Shaping a nanobody against an RraB domain protein

The starting design is a nanobody that lays its CDR3 loop along a strand of the target, while CDR2 rests against a helix and the loop after it. The target is a regulator of ribonuclease activity B (RraB) domain-containing protein from Paracoccaceae. All structures here are computed models, and the binding outcomes are predicted from them rather than measured.

Target sequence: MDLKQQKAETEQVFREIQSMESLPEKACINFQFVTDEPKADWDGFTEAAEAAGYTVEWYEADDEDDEDCLEITTGPVVLTFENLWAEEEKLTLMAAIYGFIADGWGFFEEE

Starting nanobody: EVQLLESGGGEVQPGGSLRLSCAASGFTISESIMSWYRQAPGKQREWVSIILKSGNTLYAESVKGRFTISRDNAKNTLYLQMSSLRAEDTAVYYCARLRFSAFIGRRGPAHDYWGQGTLVTVKP

Predicted starting complex, target first:
């Protein structure tokens, strides 16, 4: 786990998008987590994330991807790099407790 | 029904060029965020490029300056123009439709729409 490098990568991508797009003021942020460990604690991570107020969805790999993942979505937040990283850092540290690794993020507007 | 059909893959010499196509049906590509991913033998799938609804584009560092993503809204088709190809570009290339305003991930979203892939082989 290298949070300094992860933060730098997230900031670089976010600033690049921000420089070329008119970002929404608020967005829900979706984070993806994966694991290579058969004994990763899917139920434990789900319970912890839901207790913290997140929505959790499990996705089993289809025949083409052969990769399972756990997606975690925030409620609407003011979309800034600082808020994105705050959520990413919190969830990355939580995920590590249960055997999961952060794999990416995206955002969308809710009606 | 949403479908994504990739084509244009094949064998090419180092330094060569290929143009990949992704014919979309069941939705309008200009109203979606479209992306290319690739998976080399024995490696995890990785993001290559994205084109946003606005038409703005982003590229993975490993392909910047060599690959160009574009779309033809009239044909509902996404393209990846690849040039200066290298052996490490050998992979199955996948077209994807994303639901997010922006998404940057190594493996791509599990529940978005994906094509079946087209193989690009760069010969030694």
């Amino acid at each position: 786990m290298d949070l300094k490098q992860q933060k730098a990568e997230t900031e670089q991508v976010f600033r690049e998008i921000q420089s070329m797009e008119s970002l929404p003021e608020k967005a829900c942020i979706n984070f993806q987590f994966v694991t290579d460990e058969p004994k990763a604690d899917w139920d434990g991570f789900t319970e912890a994330a839901e207790a913290a107020g997140y929505t959790v969805e499990w996705y089993e790999a289809d025949d083409e991807d052969d990769e399972d993942c756990l997606e975690i979505t925030t409620g609407p937040v003011v979309l800034t790099f600082e808020n994105l990283w705050a959520e990413e850092e919190k969830l990355t540290l939580m995920a590590a407790i249960y055997g999961f690794i952060a794999d990416g993020w995206g955002f969308f507007e809710e009606e | 029904e949403v479908q994504l059909l990739e084509s244009g893959g094949g064998e090419v010499q180092p330094g060569g060029s290929l143009r990949l196509s992704c014919a979309a049906s069941g939705f309008t590509i200009s109203e979606s965020i479209m992306s290319w991913y690739r998976q080399a033998p024995g490696k995890q799938r990785e993001w290559v490029s994205i084109i946003l609804k606005s038409g703005n584009t982003l590229y993975a560092e490993s392909v910047k300056g060599r690959f160009t993503i574009s779309r033809d809204n009239a044909k509902n088709t996404l393209y990846l123009q690849m040039s200066s190809l290298r052996a490490e570009d050998t992979a199955v290339y996948y077209c994807a439709r994303l639901r997010f305003s922006a998404f940057i991930g190594r493996r791509g979203p599990a529940h978005d729409y994906w094509g079946q892939g087209t193989l690009v082989t760069v010969k030694p």

Residues are numbered sequentially along each chain, not by an antibody scheme. The binder's S101, A102, I104 and R106 pair backbone to backbone with the target's F107, W105 and D103. In CDR2, L58 lies against target E16, I17 and M20, while L52, S54 and N56 gather around target E21. Every swap is in the binder, and each variant is built on, and compared with, the running best.

1. What does N56G do in CDR2? It is predicted to strengthen binding greatly, and becomes the running best. Asparagine hydrogen-bonds to target E21 and the M20 backbone, whereas glycine only grazes M20. Binder S54 takes over the bond to that backbone, and binder Q44 and R106 engage target E67, though the salt bridge to target E16 disappears. Removing the side chain may let CDR2 settle more comfortably.

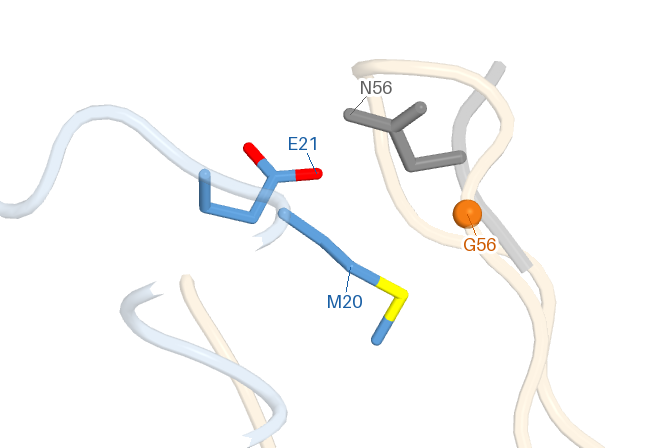
N56G beside target M20 and E21, with the old side chain gray, the new one orange and target residues blue. Here and below, any dashes link polar atoms that lie close in one sampled model; the text follows the consensus of the predictions, so the two can differ.

2. How does G108Q fare in CDR3? Computed binding drops sharply. Glycine's backbone hydrogen-bonds to target Q32, but glutamine finds no lasting partner, and binder R106 loses its salt bridge to target E67. The loop may depend on glycine's small size or backbone geometry.

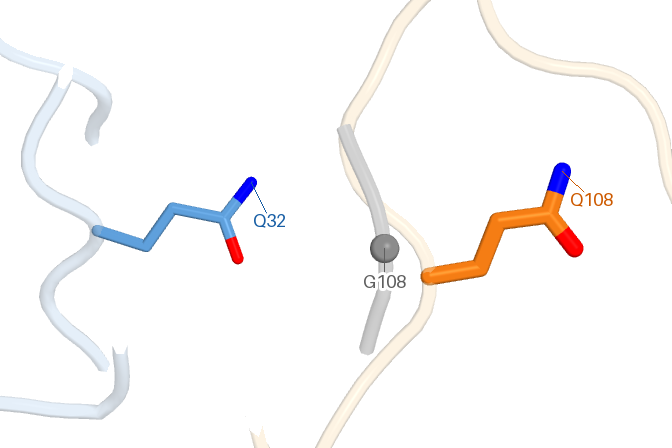
G108Q with target Q32.

3. What happens with F103W and I104V together? The pair is predicted to weaken binding substantially. Tryptophan keeps phenylalanine's contacts with target Q32, W105 and G106 and adds N30 and G104, while valine adds packing against target W105. However, binder R106 and R107 lose their backbone hydrogen bonds to target D103. Either swap could be responsible.

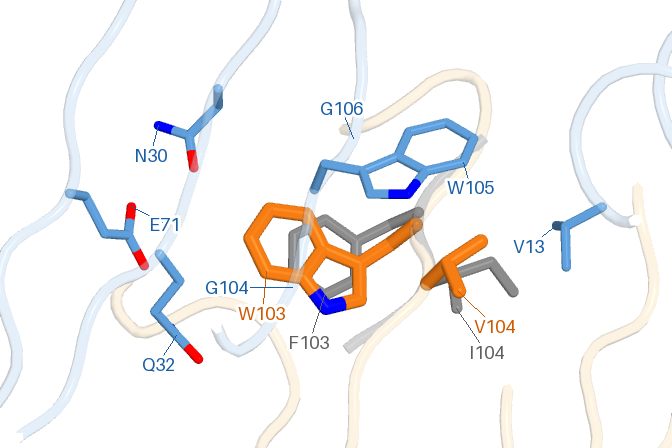
F103W and I104V among target V13, N30, Q32 and W105.

4. And if F103W comes with A102V instead? Computed binding again falls a long way. Valine retains alanine's contacts with target I17 and F107, and tryptophan spreads over the sheet as before, while binder R106 stops resting on target D103. The shared tryptophan is a suspect, but it has not been isolated.

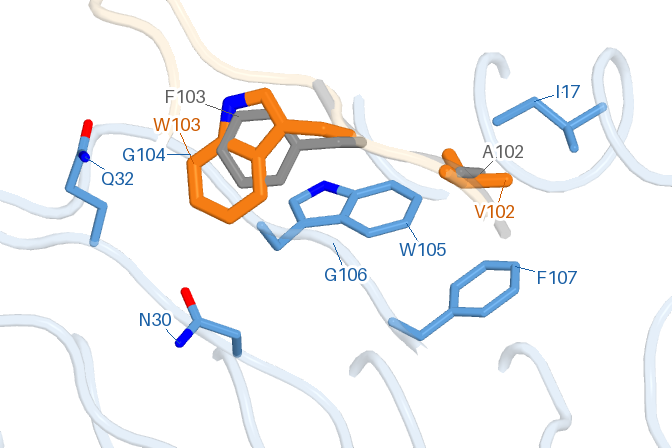
F103W and A102V near target I17, Q32, W105 and F107.

5. What does I104V do alone? It is predicted to weaken binding greatly. Valine keeps the contact with target V13 and the backbone bond to target W105, and even adds packing on W105, so the contacts do not explain the loss. Isoleucine's extra carbon may fill the space between helix and strand better.

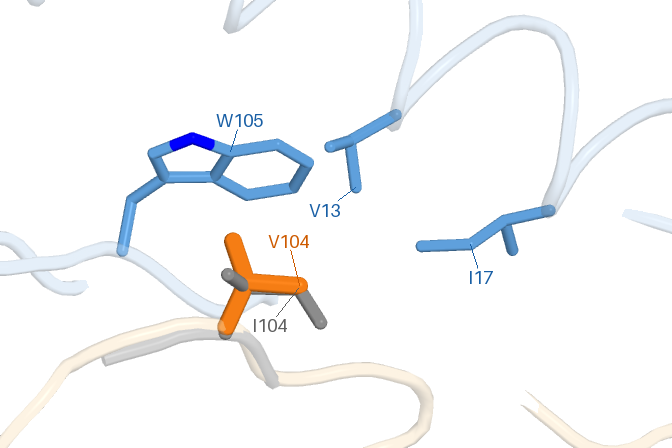
I104V with target V13, I17 and W105.

6. What follows from R106K and R107D? Predicted binding goes far down, and the variant cannot be placed reliably, so its contacts are unknown. In the running best, R106 forms salt bridges with target E67 and D103, and R107 with target D66. Lysine keeps the positive charge, but aspartate reverses it, plausibly repelling this acidic patch.

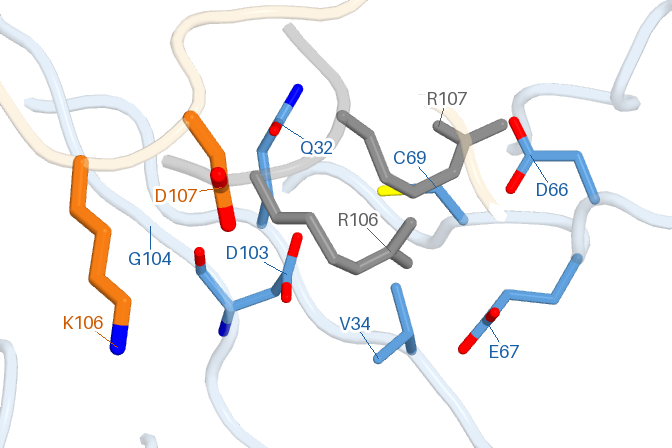
R106K and R107D laid onto the earlier design's pose, near target D66, E67 and D103.

7. How does I104V behave alongside G108P? Computed binding goes down, though less than with I104V alone. Valine sits as before, while proline only brushes target Q32, giving up glycine's hydrogen bond. Binder R107 also loses its backbone bond to target D103. Proline may partly offset the valine, but these contacts do not show how.

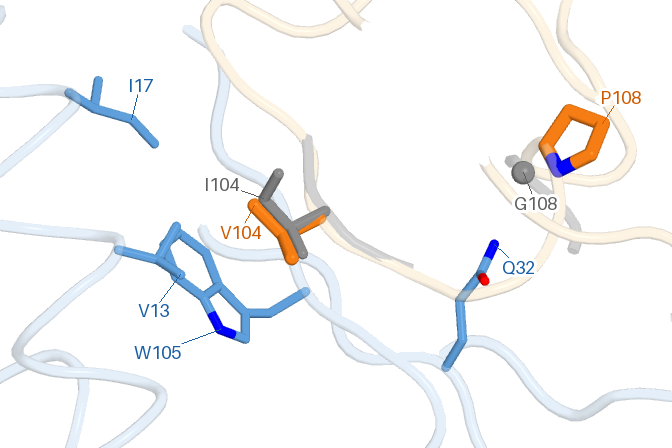
I104V and G108P with target V13, I17, Q32 and W105.

8. What about F103V with A110I? This variant is predicted to weaken binding markedly. Valine reaches target G106 but loses Q32 and W105. Isoleucine gives up alanine's packing on target Y59 and its backbone bond to target E71. One side chain may be too small to cover the sheet and the other too bulky for its place.

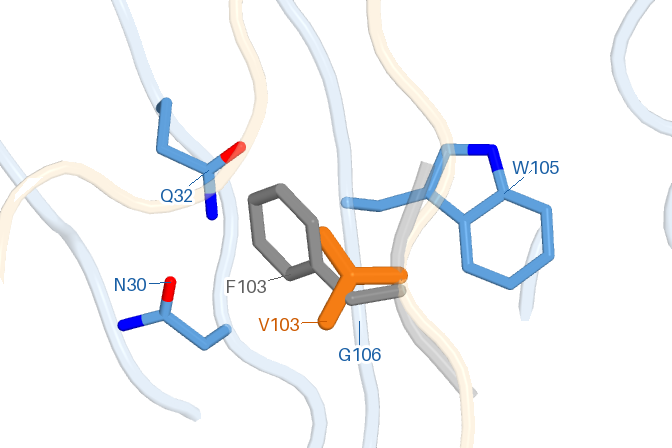
F103V against target N30, Q32, W105 and G106.

9. How does the target helix take to L58Y? Computed binding falls steeply, and no dependable pose emerges. Leucine fits against target E16, I17 and M20. A longer, rigid ring with a polar tip may not suit that spot, though without a pose this is conjecture.

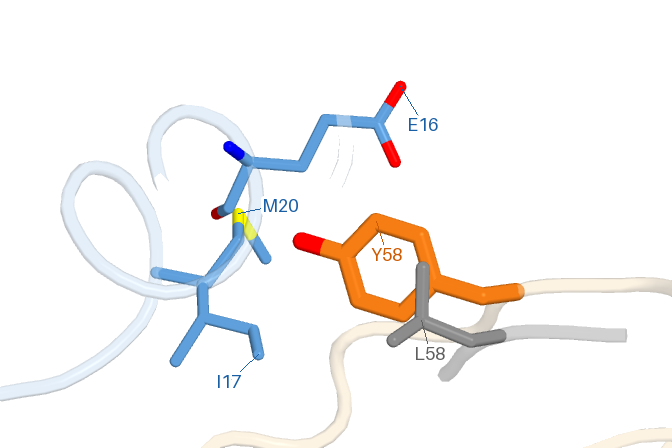
L58Y beside target E16, I17 and M20.

10. What comes of S101I and A102V? Together they are predicted to weaken binding greatly. Both keep their backbone bonds to target F107, valine still meets target I17, and isoleucine adds target P24 and F108. Nothing in these apparently favorable contacts accounts for the drop.

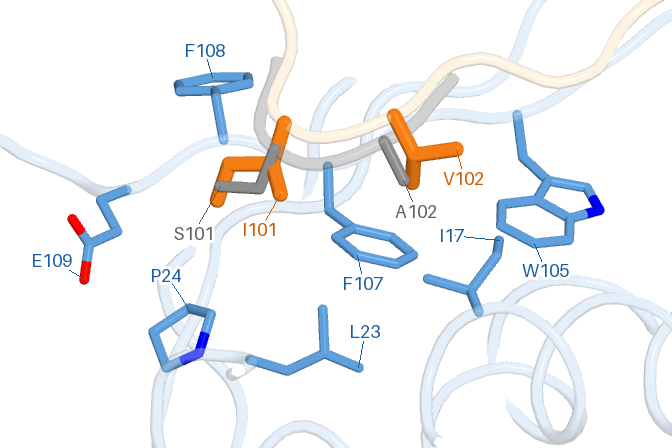
S101I and A102V near target I17, P24, F107 and F108.

11. What if I33A joins S101I and A102V? Computed binding goes up, and all three swaps enter the running best. Positions 101 and 102 touch the same residues as in the previous variant, while binder I104 slips off target V13. The only sequence difference between the two variants is I33A in CDR1, where neither side chain steadily touches the target. Alanine may make room within the nanobody for the bulkier CDR3.

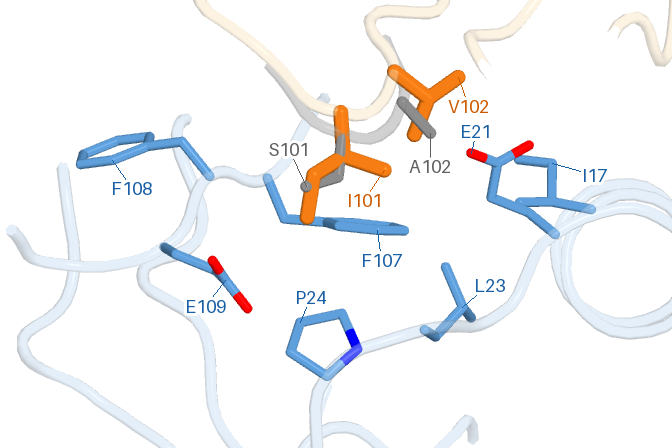
S101I and A102V with target I17, E21, P24, F107 and F108.

12. What is the effect of R99G? Predicted binding is essentially unchanged, so the swap is not kept. Arginine and glycine both merely skim target F108, suggesting that this arginine contributes little at the interface.

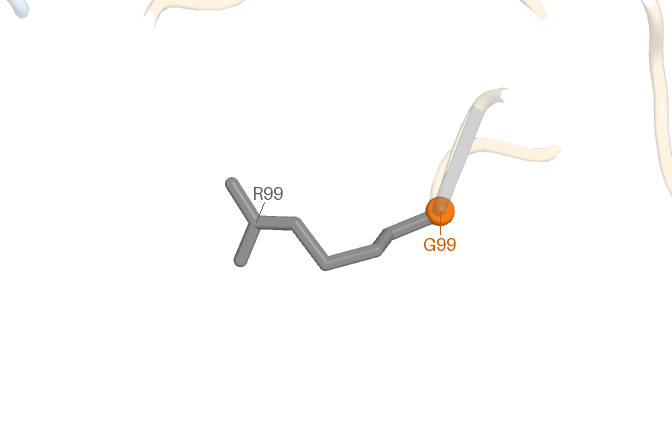
R99G, with no target residue near enough to draw.

13. Where do I101R and G108Y lead? Computed binding goes down heavily. Arginine trades isoleucine's packing on target P24, F107 and F108 for salt bridges to target E21 and E109. Tyrosine lies against target Q32 and C69 and bonds to E71. The pose shifts, breaking hydrogen bonds from binder Q44 to target E67 and from binder S54 to target M20. The new contacts apparently do not repay the disruption.

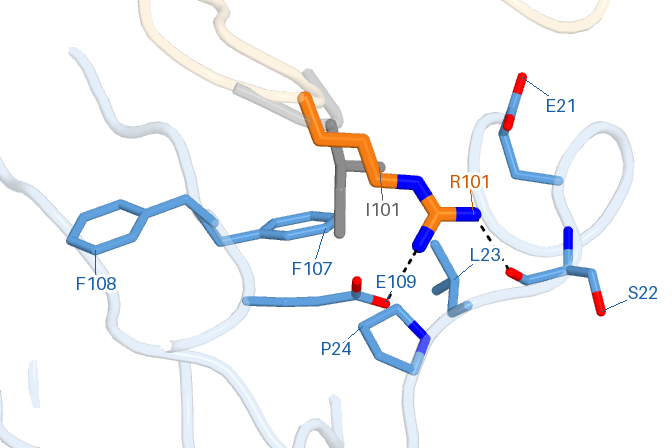
I101R among target E21, P24, F107, F108 and E109.

14. How do I104Y, P109S and H111F work out? They are predicted to weaken binding by a wide margin. Tyrosine reaches target E9, V13 and W105, serine bonds to target D103, and phenylalanine loses histidine's faint contact with target Y59. Again the binder shifts, and its Q44 and S54 lose the same bonds, which may outweigh the local gains.

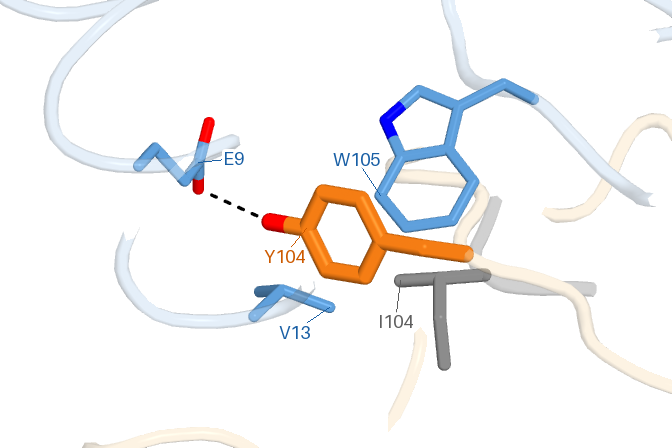
I104Y with target E9, V13 and W105.

15. What do F100W and R107G bring? Computed binding holds about level, and the running best stands. Tryptophan keeps target N30 and F108 but loses G106 and F107, while glycine forfeits the salt bridge to target D66. New packing by binder Q39 on target D65 and binder P109 on target E71 may compensate.

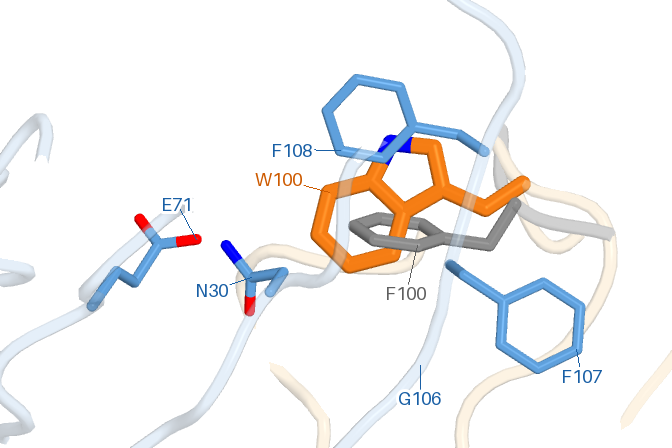
F100W beside target N30, G106, F107 and F108.

16. What results from S54N and I101Q? Predicted binding declines sharply. Asparagine still bonds to the target's M20 backbone but loses serine's hydrogen bonds to E21. Glutamine gains a bond to target E109 and stops packing on F108. Either loss could matter, and the variant does not separate them.

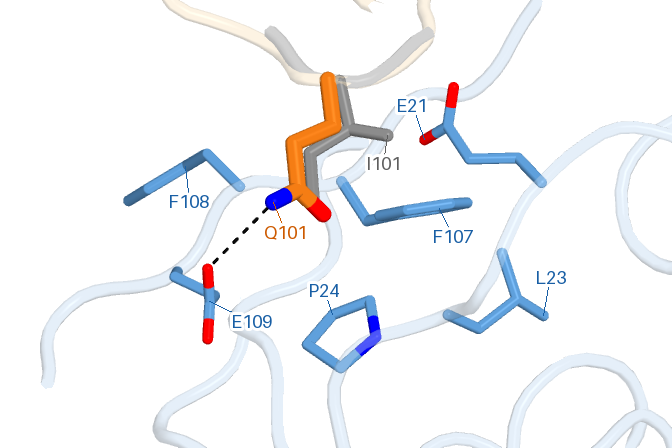
I101Q near target P24, F107, F108 and E109.

17. How does R99D combine with F103W? The pair is predicted to strengthen binding and is carried into the running best. Aspartate, like arginine, hardly meets target F108. Tryptophan exchanges target N30 for G104, and binder I104 now nestles against target V13, I17 and W105. Since F103W also appears in two earlier losing variants, its value may depend on its neighbors, or the gain may come from R99D.

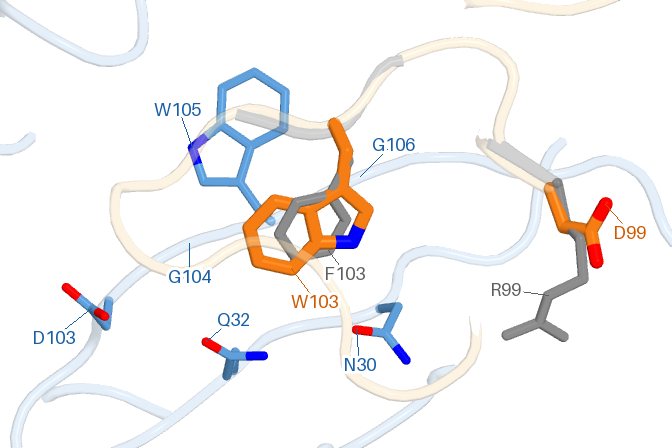
F103W and R99D, with target N30, Q32, G104, W105 and G106.

18. What happens when V102W and W103F move the tryptophan along by one place? Computed binding drops greatly. The new tryptophan adds target V13 and W105 to valine's contacts, while phenylalanine exchanges target G104 for N30. Binder I104 loses target V13 and I17, and binder L58 loses I17 too, suggesting that the large ring crowds its neighbors off the helix.

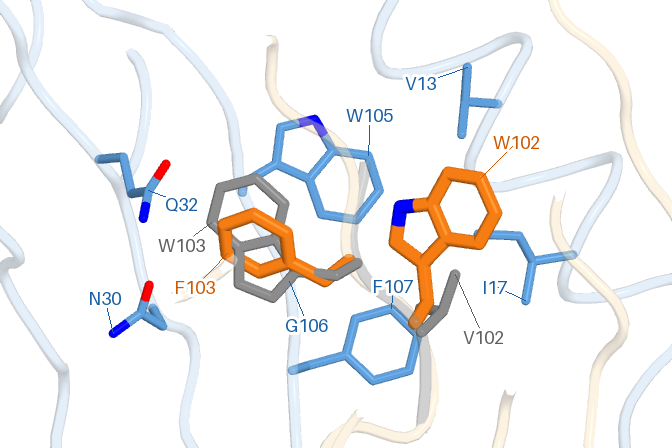
V102W and W103F among target V13, I17, Q32, W105 and F107.

The overall best is variant 17, which carries I33A, N56G, R99D, S101I, A102V and F103W. It is predicted to bind far more strongly than the starting design, and its interface is modeled with confidence.

Final nanobody: EVQLLESGGGEVQPGGSLRLSCAASGFTISESAMSWYRQAPGKQREWVSIILKSGGTLYAESVKGRFTISRDNAKNTLYLQMSSLRAEDTAVYYCARLDFIVWIGRRGPAHDYWGQGTLVTVKP

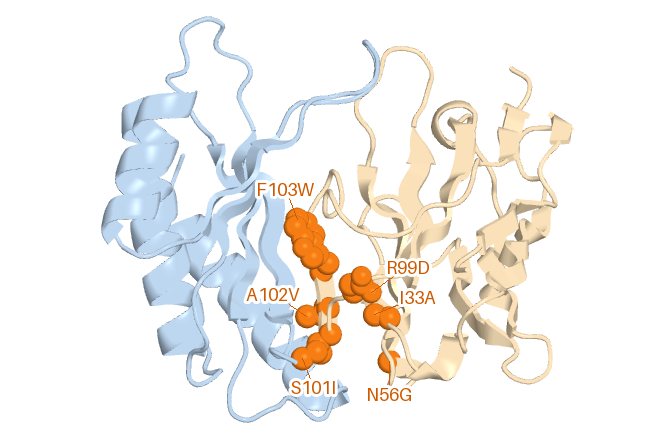
The whole final complex, with the target pale blue, the binder pale orange and side chains that differ from the start as orange spheres.

The predictions favor a binder whose CDR3 pairs its backbone with target W105 and F107 and covers the surrounding surface with hydrophobic side chains. That means aromatic rings at binder positions 100 and 103, with tryptophan at 103 favored in the company of D99, and isoleucine at 104. Binder I101 and V102 are favored when position 33 is trimmed to alanine. In CDR2, the models prefer L58 against the target helix, S54 bonding to target M20 and E21, and glycine at 56. Toward the target's acidic D66, E67 and D103, the best design presents R106 and R107, though the latter appears dispensable, followed by the small G108 and A110.

The predictions argue against valine at binder position 104, tyrosine at 58 and glutamine at 108. Less certainly, because they come with other swaps, they also disfavor long polar side chains at 101, a large ring at 102, a small residue at 103 and negative charge at 107. Extra contacts alone are a poor guide to computed binding here, especially when they displace neighbors that already fit.